# Substitutions in a minibinder against an MmcQ-like protein

The target was an MmcQ-like protein from Gammaproteobacteria.

Target sequence: MQRTALIDYLAQLPEADSSFPFGPEAEVFKVSGKMFALVAHYNGEWRITLKGTPVDNIFLCEQFTGIIPGYHMNKQHWITVSLEQDVNASMICDLAKQSYTLVVSKLPKGERTRLQMLE

Starting binder sequence: MTKKERLRELAAKAKRETGEAKFEALHEMISFILEHIDDDDGGELMTELERLREAIGDVDYSSVAFRVMYEPQ

Computed backbone of the complex, before any changes:
């Protein structure tokens, strides 16, 4: 998947904003102050780190070479997906949307309801 | 001690130290943030980190951050 297409997809999610708390080559995407995606270039490869459920994440890491646990994060809830291996662009976007939705689902009721109405 | 106070303490250590001690302080700072990324105040901690990163400078920070994020321990 092309990095610029992924960045455009993430930026179009309702009230998504981004910043660089870990340095200029790691773009963190947040909604209501909560991270849902991190896009970075590491070791010659573009990657996206995403939130998911522990059950889904275990399955994904087992089925795809291009999906690994998010090290030093809550590794049960975070995965890192290569943009350049066996996960296609459609699936990367689906996983990114699922991460956004999961993060929004944990927000306080007023903020959650408002954001879900914008979808 | 609050999470922000902990971050500031680690950043101050990282700023004043050199070599291995600087690396250890940066590693601990980044690990602390990643451990708390899902907390209710995770976004506030990332905002604080971004501000502190600017005060520390530069190349060593980014190198340590990527090693913590992407390398198994």
């Amino acid at each position: 998947m092309q990095r610029t297409a992924l960045i455009d997809y993430l930026a179009q999610l309702p009230e998504a904003d981004s910043s660089f708390p870990f340095g200029p080559e790691a773009e963190v995407f947040k909604v209501s102050g909560k991270m849902f995606a991190l896009v970075a270039h590491y070791n010659g490869e573009w990657r996206i780190t995403l939130k998911g459920t522990p059950v889904d994440n275990i399955f994904l890491c087992e089925q795809f070479t291009g999906i690994i646990p998010g090290y030093h994060m809550n590794k049960q809830h975070w995965i890192t997906v290569s943009l350049e291996q066996d996960v296609n662009a459609s699936m990367i976007c689906d996983l990114a949307k699922q991460s956004y939705t999961l993060v929004v689902s944990k927000l306080p009721k007023g903020e959650r309801t408002r954001l879900q109405m914008l979808e | 001690m609050t999470k922000k106070e902990r971050l500031r303490e680690l950043a101050a250590k990282a700023k004043r130290e050199t070599g291995e001690a600087k690396f250890e302080a940066l590693h601990e700072m980044i690990s602390f943030i990643l451990e708390h990324i899902d907390d209710d105040d995770g976004g506030e901690l990332m905002t604080e980190l971004e501000r502190l990163r600017e005060a520390i400078g530069d190349v060593d920070y980014s190198s340590v951050a990527f090693r913590v994020m992407y390398e198994p321990q």

All structures and changes in binding described here were computed, not measured.

## Trial 1: Glu35 to Ile

Changing binder Glu35 to Ile was predicted to be neutral, so the starting design remained the template, the best design so far. Either side chain on helix 2 only grazed target His72, which suggests that added hydrophobicity had little to act on.

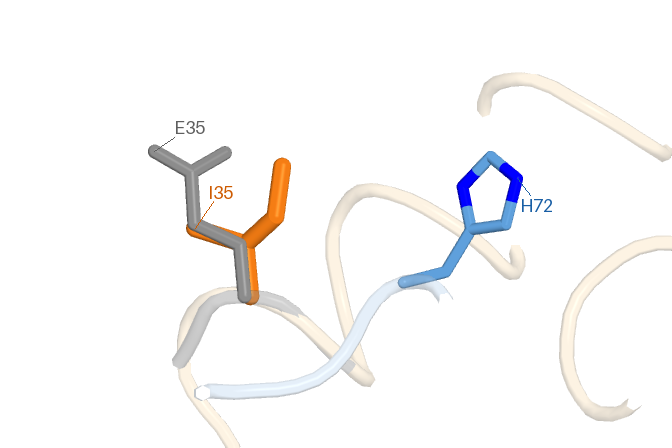
Glu35 to Ile near target His72, with the old side chain gray, the new one orange and the target blue. In every panel, a dashed line is a polar contact in that particular model; the description keeps to bonds found in a majority of the models.

## Trial 2: Met46 to Phe

Met46 to Phe was predicted to strengthen binding and entered the template. On helix 3, methionine had lain against target Pro21, Val28, Lys30 and Met35; phenylalanine met Pro21, Phe22 and Met35. A rigid aromatic ring probably suited this largely nonpolar patch. Binder Ser62 also gained a backbone hydrogen bond with target Phe22.

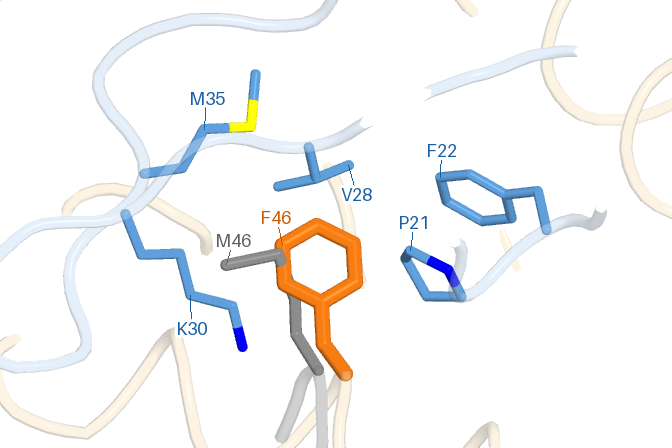
Met46 to Phe with target Pro21, Phe22, Val28, Lys30 and Met35.

## Trial 3: Arg53 to His

Arg53 to His gave a poorer predicted binder and was discarded. From helix 3, arginine had hydrogen-bonded to the backbone of target Phe20 and Pro21. Histidine, shorter and with fewer donors, kept only the Pro21 bond, which may have contributed to the decline.

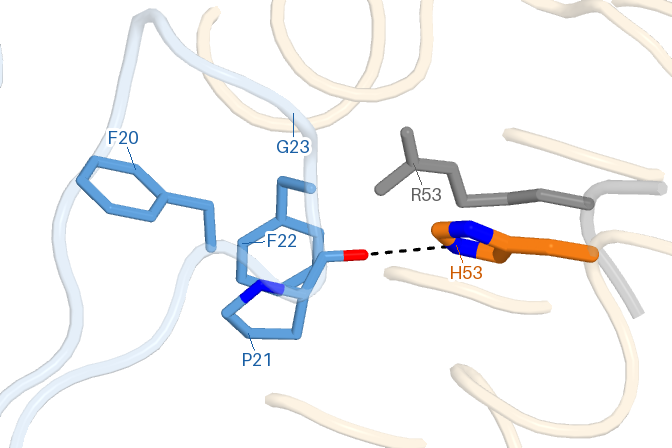
Arg53 to His beside the target loop from Phe20 to Gly23.

## Trial 4: His27 to Tyr, Ile30 to Tyr, Ala65 to Leu

The variant with tyrosines at 27 and 30 and leucine at 65 scored above the template and replaced it. On helix 2, Tyr27 turned a packing contact with target His72 into a hydrogen bond, while Tyr30 stayed against target Phe22 and bonded to its backbone. On helix 4, Leu65 offered that same ring more nonpolar surface than alanine had. Their separate contributions were unresolved.

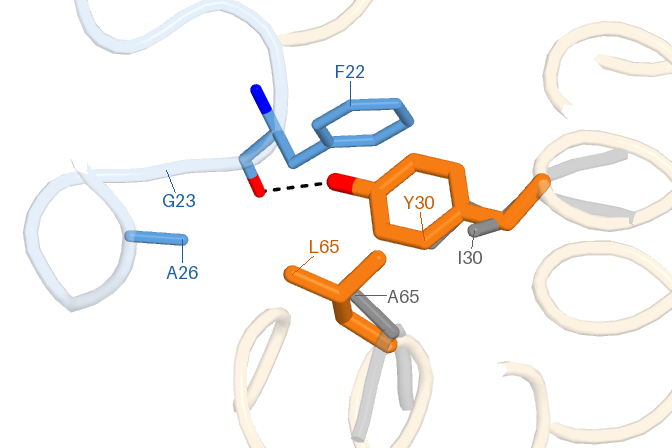
Ile30 to Tyr and Ala65 to Leu with target Phe22, Gly23 and Ala26.

## Trial 5: Asp38 to Glu, Asp41 to Ile, Phe46 to Val

Introducing Glu38, Ile41 and Val46 was predicted to be deleterious, and the template stood. In the binder's loop, Glu38 reached target His77 and still bonded to Trp78, but lost aspartate's salt bridge to Lys51. Ile41 merely brushed target Lys34. Val46 retained target Pro21 but gave up Phe22, Lys30 and Met35. Either the lost charge pair or the reduced packing could have been responsible.

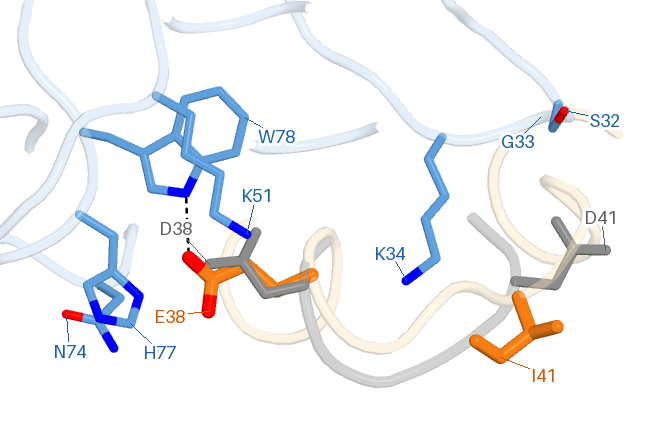
Asp38 to Glu and Asp41 to Ile with target Lys34, Lys51, His77 and Trp78.

## Trial 6: Leu49 to Trp, Arg53 to Leu, Tyr70 to Val

With Trp49, Leu53 and Val70, the design was expected to be a much weaker binder and was dropped. Trp49 kept leucine's partners, target Pro21 and Phe22, but Leu53 could not replace arginine's hydrogen bonds. On helix 4, Val70 touched target Tyr42 and Asn43 but lost Arg47 and Thr80, probably for lack of reach.

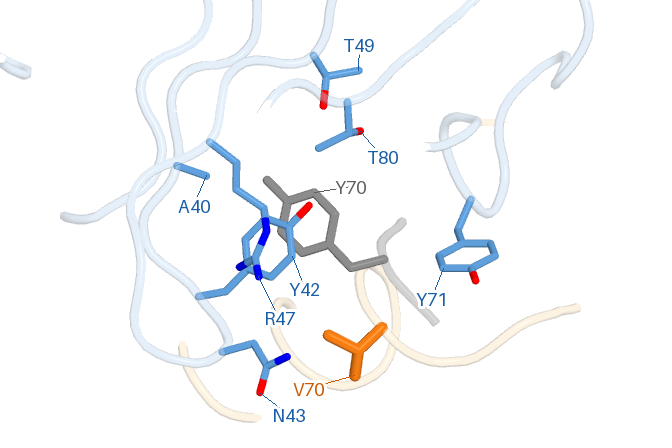
Tyr70 to Val with target Tyr42, Asn43, Arg47 and Thr80.

## Trial 7: Phe66 to Asn

Phe66 to Asn scored about level with the template and was not adopted. This helix 4 position lost target Ala40 but stayed against Tyr42, suggesting that the binder's ring was dispensable.

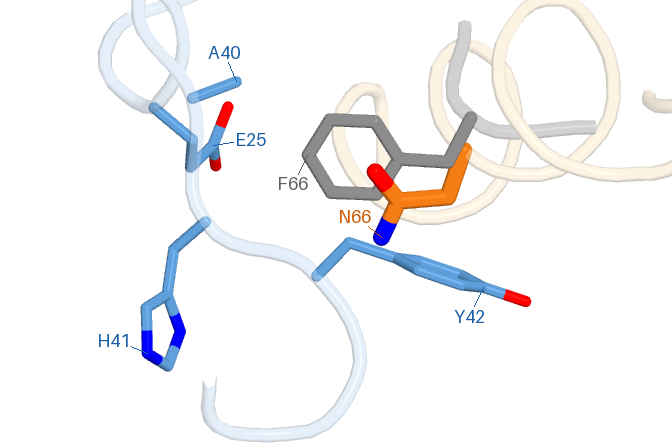
Phe66 to Asn with target Ala40 and Tyr42.

## Trial 8: Leu34 to Phe

Leu34 to Phe was predicted to weaken binding, leaving the template unchanged. On helix 2, the ring kept leucine's contacts with target Phe22 and Met73 and added Leu38, while binder Met69 lost target Thr49. Crowding was possible, but the contacts gave no clear explanation.

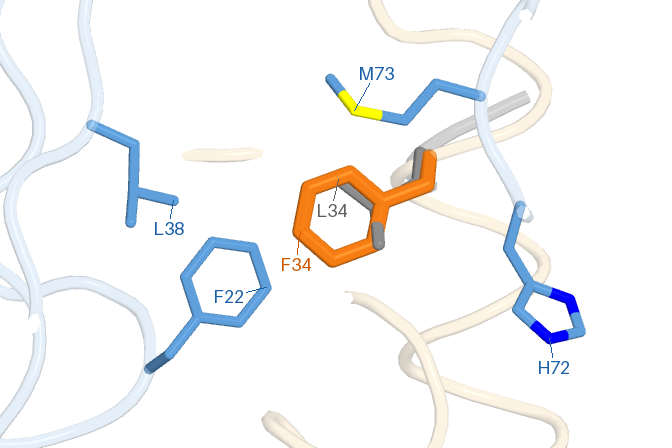
Leu34 to Phe with target Phe22, Leu38, His72 and Met73.

## Trial 9: Val68 to Tyr

Val68 to Tyr scored far below the template and was rejected. Both residues touched and hydrogen-bonded to target His72 from helix 4. However, binder Tyr27 and Asp38 lost their bonds to target His72 and Trp78, respectively, and binder Leu34 left target Met73. The bulky ring may have displaced neighboring parts of the interface.

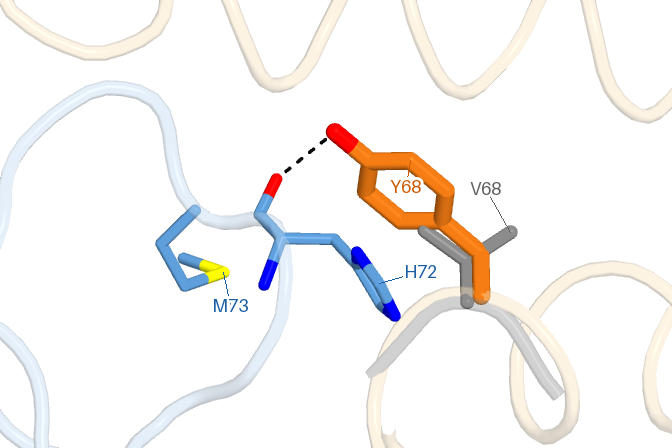
Val68 to Tyr with target His72 and Met73.

## Trial 10: Ile37 to Val, Arg53 to Leu, Met69 to Leu

Combining Val37, Leu53 and Leu69 produced a poorer predicted binder, which was set aside. Loop residue Val37 still rested on target Met35 and Trp78. Leu53 again forfeited the bonds to the target backbone, and Leu69, on helix 4, kept target Leu38 but lost Thr49 and a backbone bond with Tyr71. Losses at either position could have mattered.

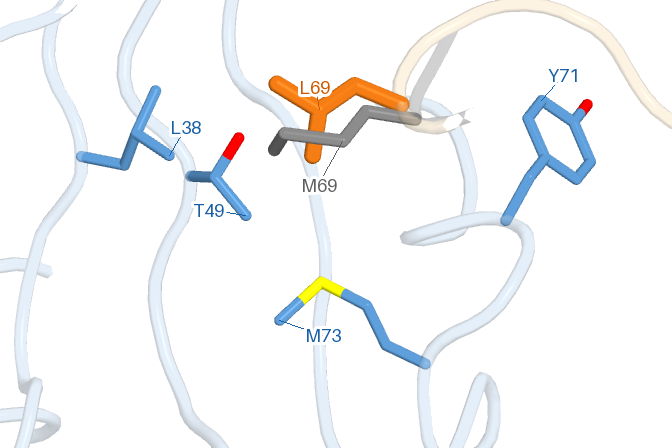
Met69 to Leu with target Leu38, Thr49 and Tyr71.

## Trial 11: Gly43 to Pro, Phe66 to Tyr, Met69 to Gln

Together, Pro43, Tyr66 and Gln69 were predicted to weaken binding greatly and were not kept. Proline, which has no amide hydrogen, lost the backbone bond that glycine had made from helix 3 to target Gly33. Tyr66 retained only target Tyr42, and Gln69 exchanged packing against target Leu38 and Thr49 for a hydrogen bond to Thr49. That bond plausibly could not offset the losses.

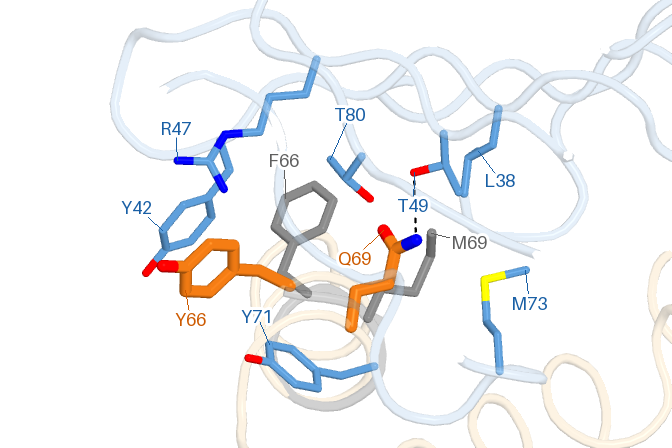
Met69 to Gln and Phe66 to Tyr with target Leu38, Tyr42 and Thr49.

## Trial 12: Leu34 to Val, Leu49 to Phe, Glu50 to Leu, Arg67 to Val

The variant bearing Val34, Phe49, Leu50 and Val67 was a far poorer predicted binder and was discarded. Binder Leu34, Leu49 and Glu50 had collectively covered target Pro21, Phe22 and Met73, whereas binder Arg67 was peripheral. The variant could not be placed reliably on the target, so the cause remained unknown.

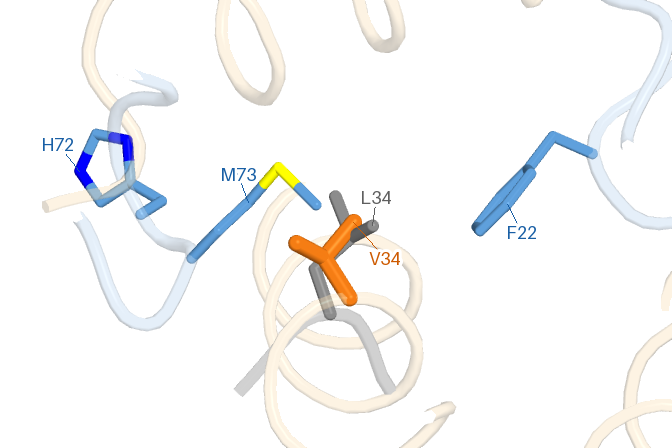
Leu34 to Val, overlaid on the template's pose, with target Phe22, His72 and Met73.

## Trial 13: Phe66 to Leu

Phe66 to Leu was predicted to be deleterious and was not retained. Leucine kept target Tyr42 and lost Ala40, but so had asparagine without penalty. The difference may have arisen elsewhere: binder Asp60 approached the like-charged target Glu25, and binder Phe46 lost target Lys30.

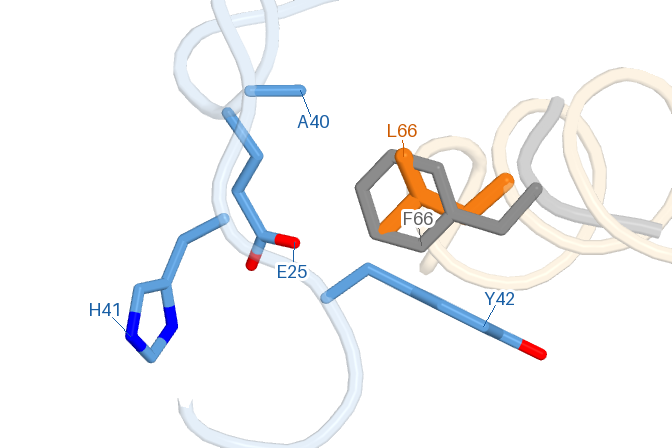
Phe66 to Leu with target Glu25, Ala40 and Tyr42.

## Trial 14: Tyr30 to Ile, Leu34 to Phe, Leu49 to Phe, Phe66 to Asn

With Ile30 restored alongside Phe34, Phe49 and Asn66, the design was expected to be a stronger binder and became the template. Ile30 and Phe49 both lay against target Phe22, Phe34 added target Met35, and Asn66 kept target Tyr42. Binder Glu50 gained a salt bridge to target Lys30.

On their own, Phe34 had been unfavorable and Asn66 neutral, so context appeared to matter. Shrinking residue 30 cost a hydrogen bond but may have made room for the new rings, although no variant isolated this.

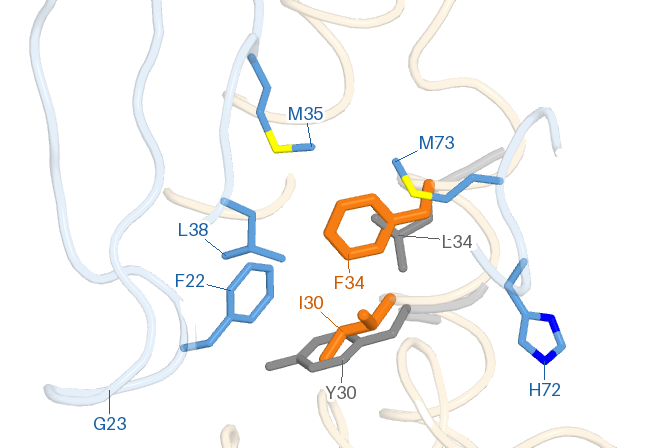
Leu34 to Phe and Tyr30 to Ile with target Phe22, Met35 and Met73.

## Trial 15: Arg53 to Trp

Arg53 to Trp scored far below the template, which was retained. Tryptophan still bonded to the backbone of target Pro21 but shifted its packing to Phe22. Binder Phe46 lost target Pro21, and binder Ser62 lost its backbone bond with target Phe22, suggesting that the indole disturbed the fit around this loop.

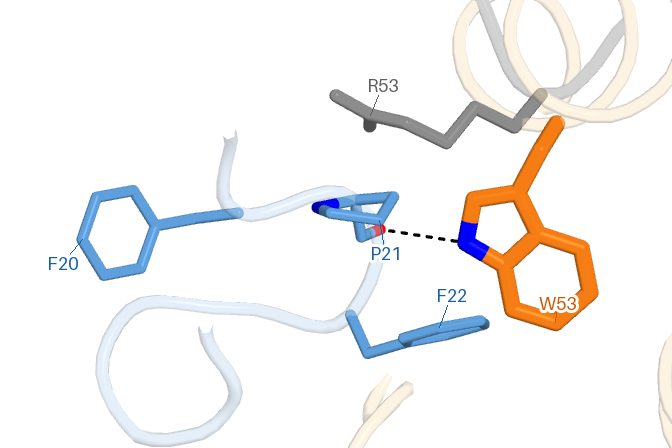
Arg53 to Trp with target Phe20, Pro21 and Phe22.

## Trial 16: Phe34 to Val, Glu35 to Asp, Val68 to Leu

The set of Val34, Asp35 and Leu68 was predicted to be strongly deleterious and was dropped. Val34 lost target Phe22 and Met35, keeping only Met73, and Asp35 lost a backbone bond with target His72. Leu68 still touched that histidine, but binder Tyr27 no longer bonded to it. A cavity at position 34 was one plausible cause.

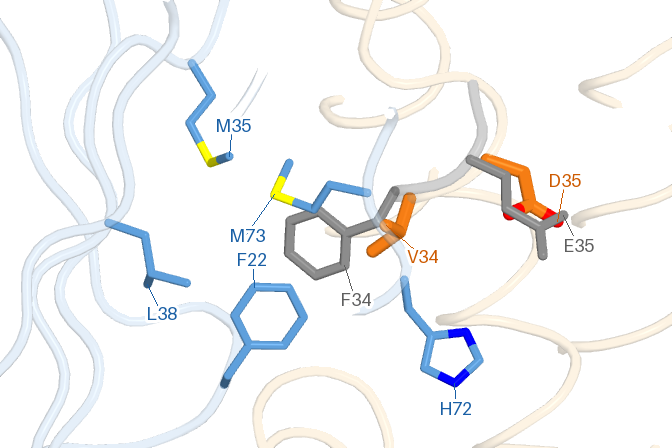
Phe34 to Val and Glu35 to Asp with target Phe22, Met35, His72 and Met73.

## Trial 17: Gln73 to Asn

Gln73 to Asn was predicted to be neutral, and glutamine stayed. Shortening the binder's terminal residue nearly removed its contact with target His72, which therefore probably contributed little.

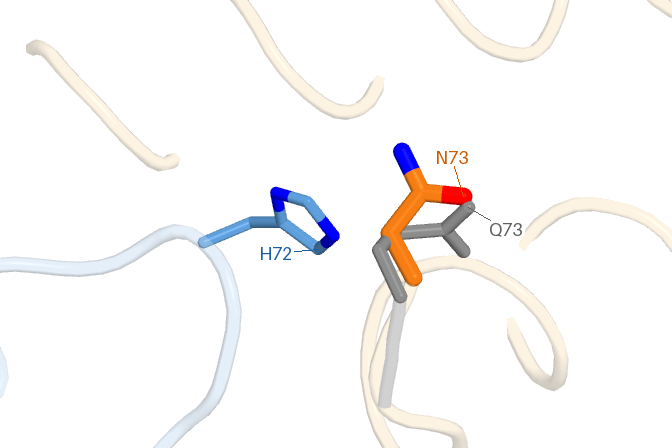
Gln73 to Asn beside target His72.

## Trial 18: Glu35 to Thr, Arg53 to Ser, Tyr61 to Trp, Asn66 to Val

A variant carrying Thr35, Ser53, Trp61 and Val66 scored about the same as the template and did not replace it. Thr35, Trp61 and Val66 preserved contacts with target His72, Phe22 and Tyr42, respectively. Ser53 made no stable contact, while binder Ser31 gained a hydrogen bond to target His72. Either arginine was dispensable in this background or the other substitutions compensated.

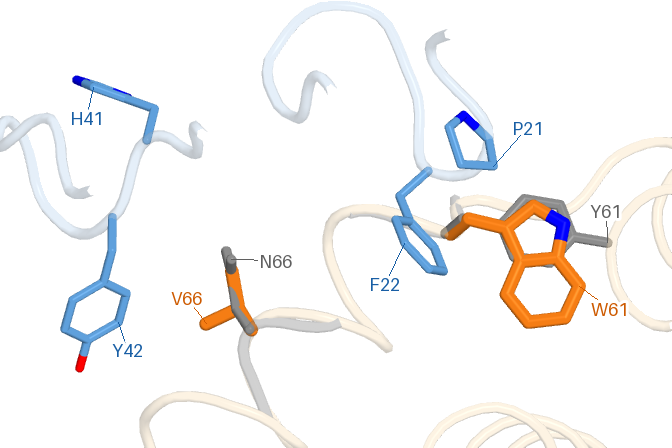
Tyr61 to Trp and Asn66 to Val with target Phe22 and Tyr42.

## Trial 19: Tyr70 to Met

Tyr70 to Met was predicted to be beneficial and was adopted. Methionine kept target Tyr42 and Arg47 and traded Ala40 and Thr80 for Ile68. Nearby, binder Leu65 reached target Tyr42, and binder Asn66 bonded to the backbone of target Asn43. The long, flexible side chain may have let helix 4 settle against the target's strands.

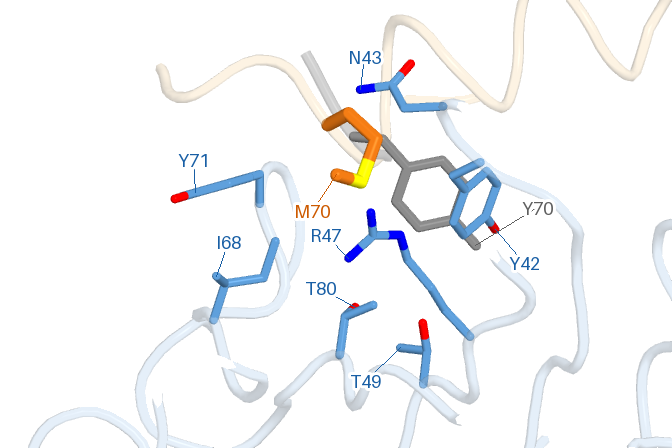
Tyr70 to Met with target Tyr42, Arg47 and Ile68.

## The resulting design and the target's preferences

The design from trial 19 was the best overall, a far better predicted binder than the start, with a confidently modelled interface. It carried His27 to Tyr, Leu34 to Phe, Met46 to Phe, Leu49 to Phe, Ala65 to Leu, Phe66 to Asn and Tyr70 to Met.

Final binder sequence: MTKKERLRELAAKAKRETGEAKFEALYEMISFIFEHIDDDDGGELFTEFERLREAIGDVDYSSVLNRVMMEPQ

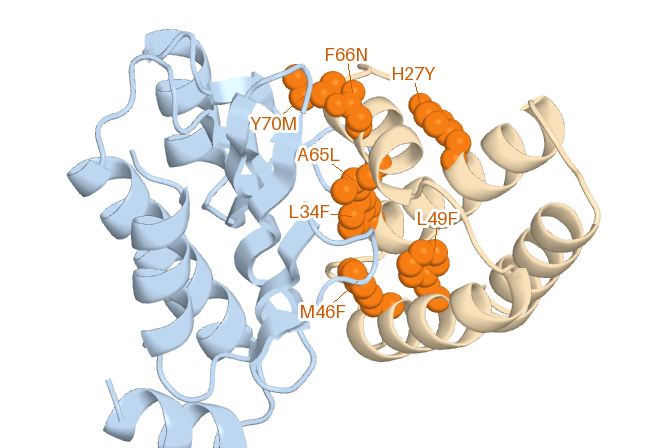
The final complex, with the target pale blue, the binder pale orange and side chains that differ from the start as orange spheres.

The predictions favored enclosing target Phe22 with nonpolar and aromatic binder side chains: Ile30, Phe34, Phe46, Phe49, Tyr61 and Leu65. Phe34 was favored only in a combination that included the smaller residue at 30. Against the target's strands, the preferred design placed flexible methionines at 69 and 70.

Polar contacts bordered this core. Binder Asp38 and Glu50 paired with target Lys51 and Lys30, and binder Tyr27 and Arg53 hydrogen-bonded to target His72 and the Pro21 backbone. Binder positions 35 and 73 tolerated some change, and 66 accepted asparagine more readily than leucine.

The predictions disfavored histidine or tryptophan at 53 and tyrosine in place of the compact Val68. Less certainly, because they were tried only in combinations, the substitutions to avoid included valine at 34, 46 or 70, glutamate at 38, proline at 43, leucine at 53, and leucine or glutamine at 69.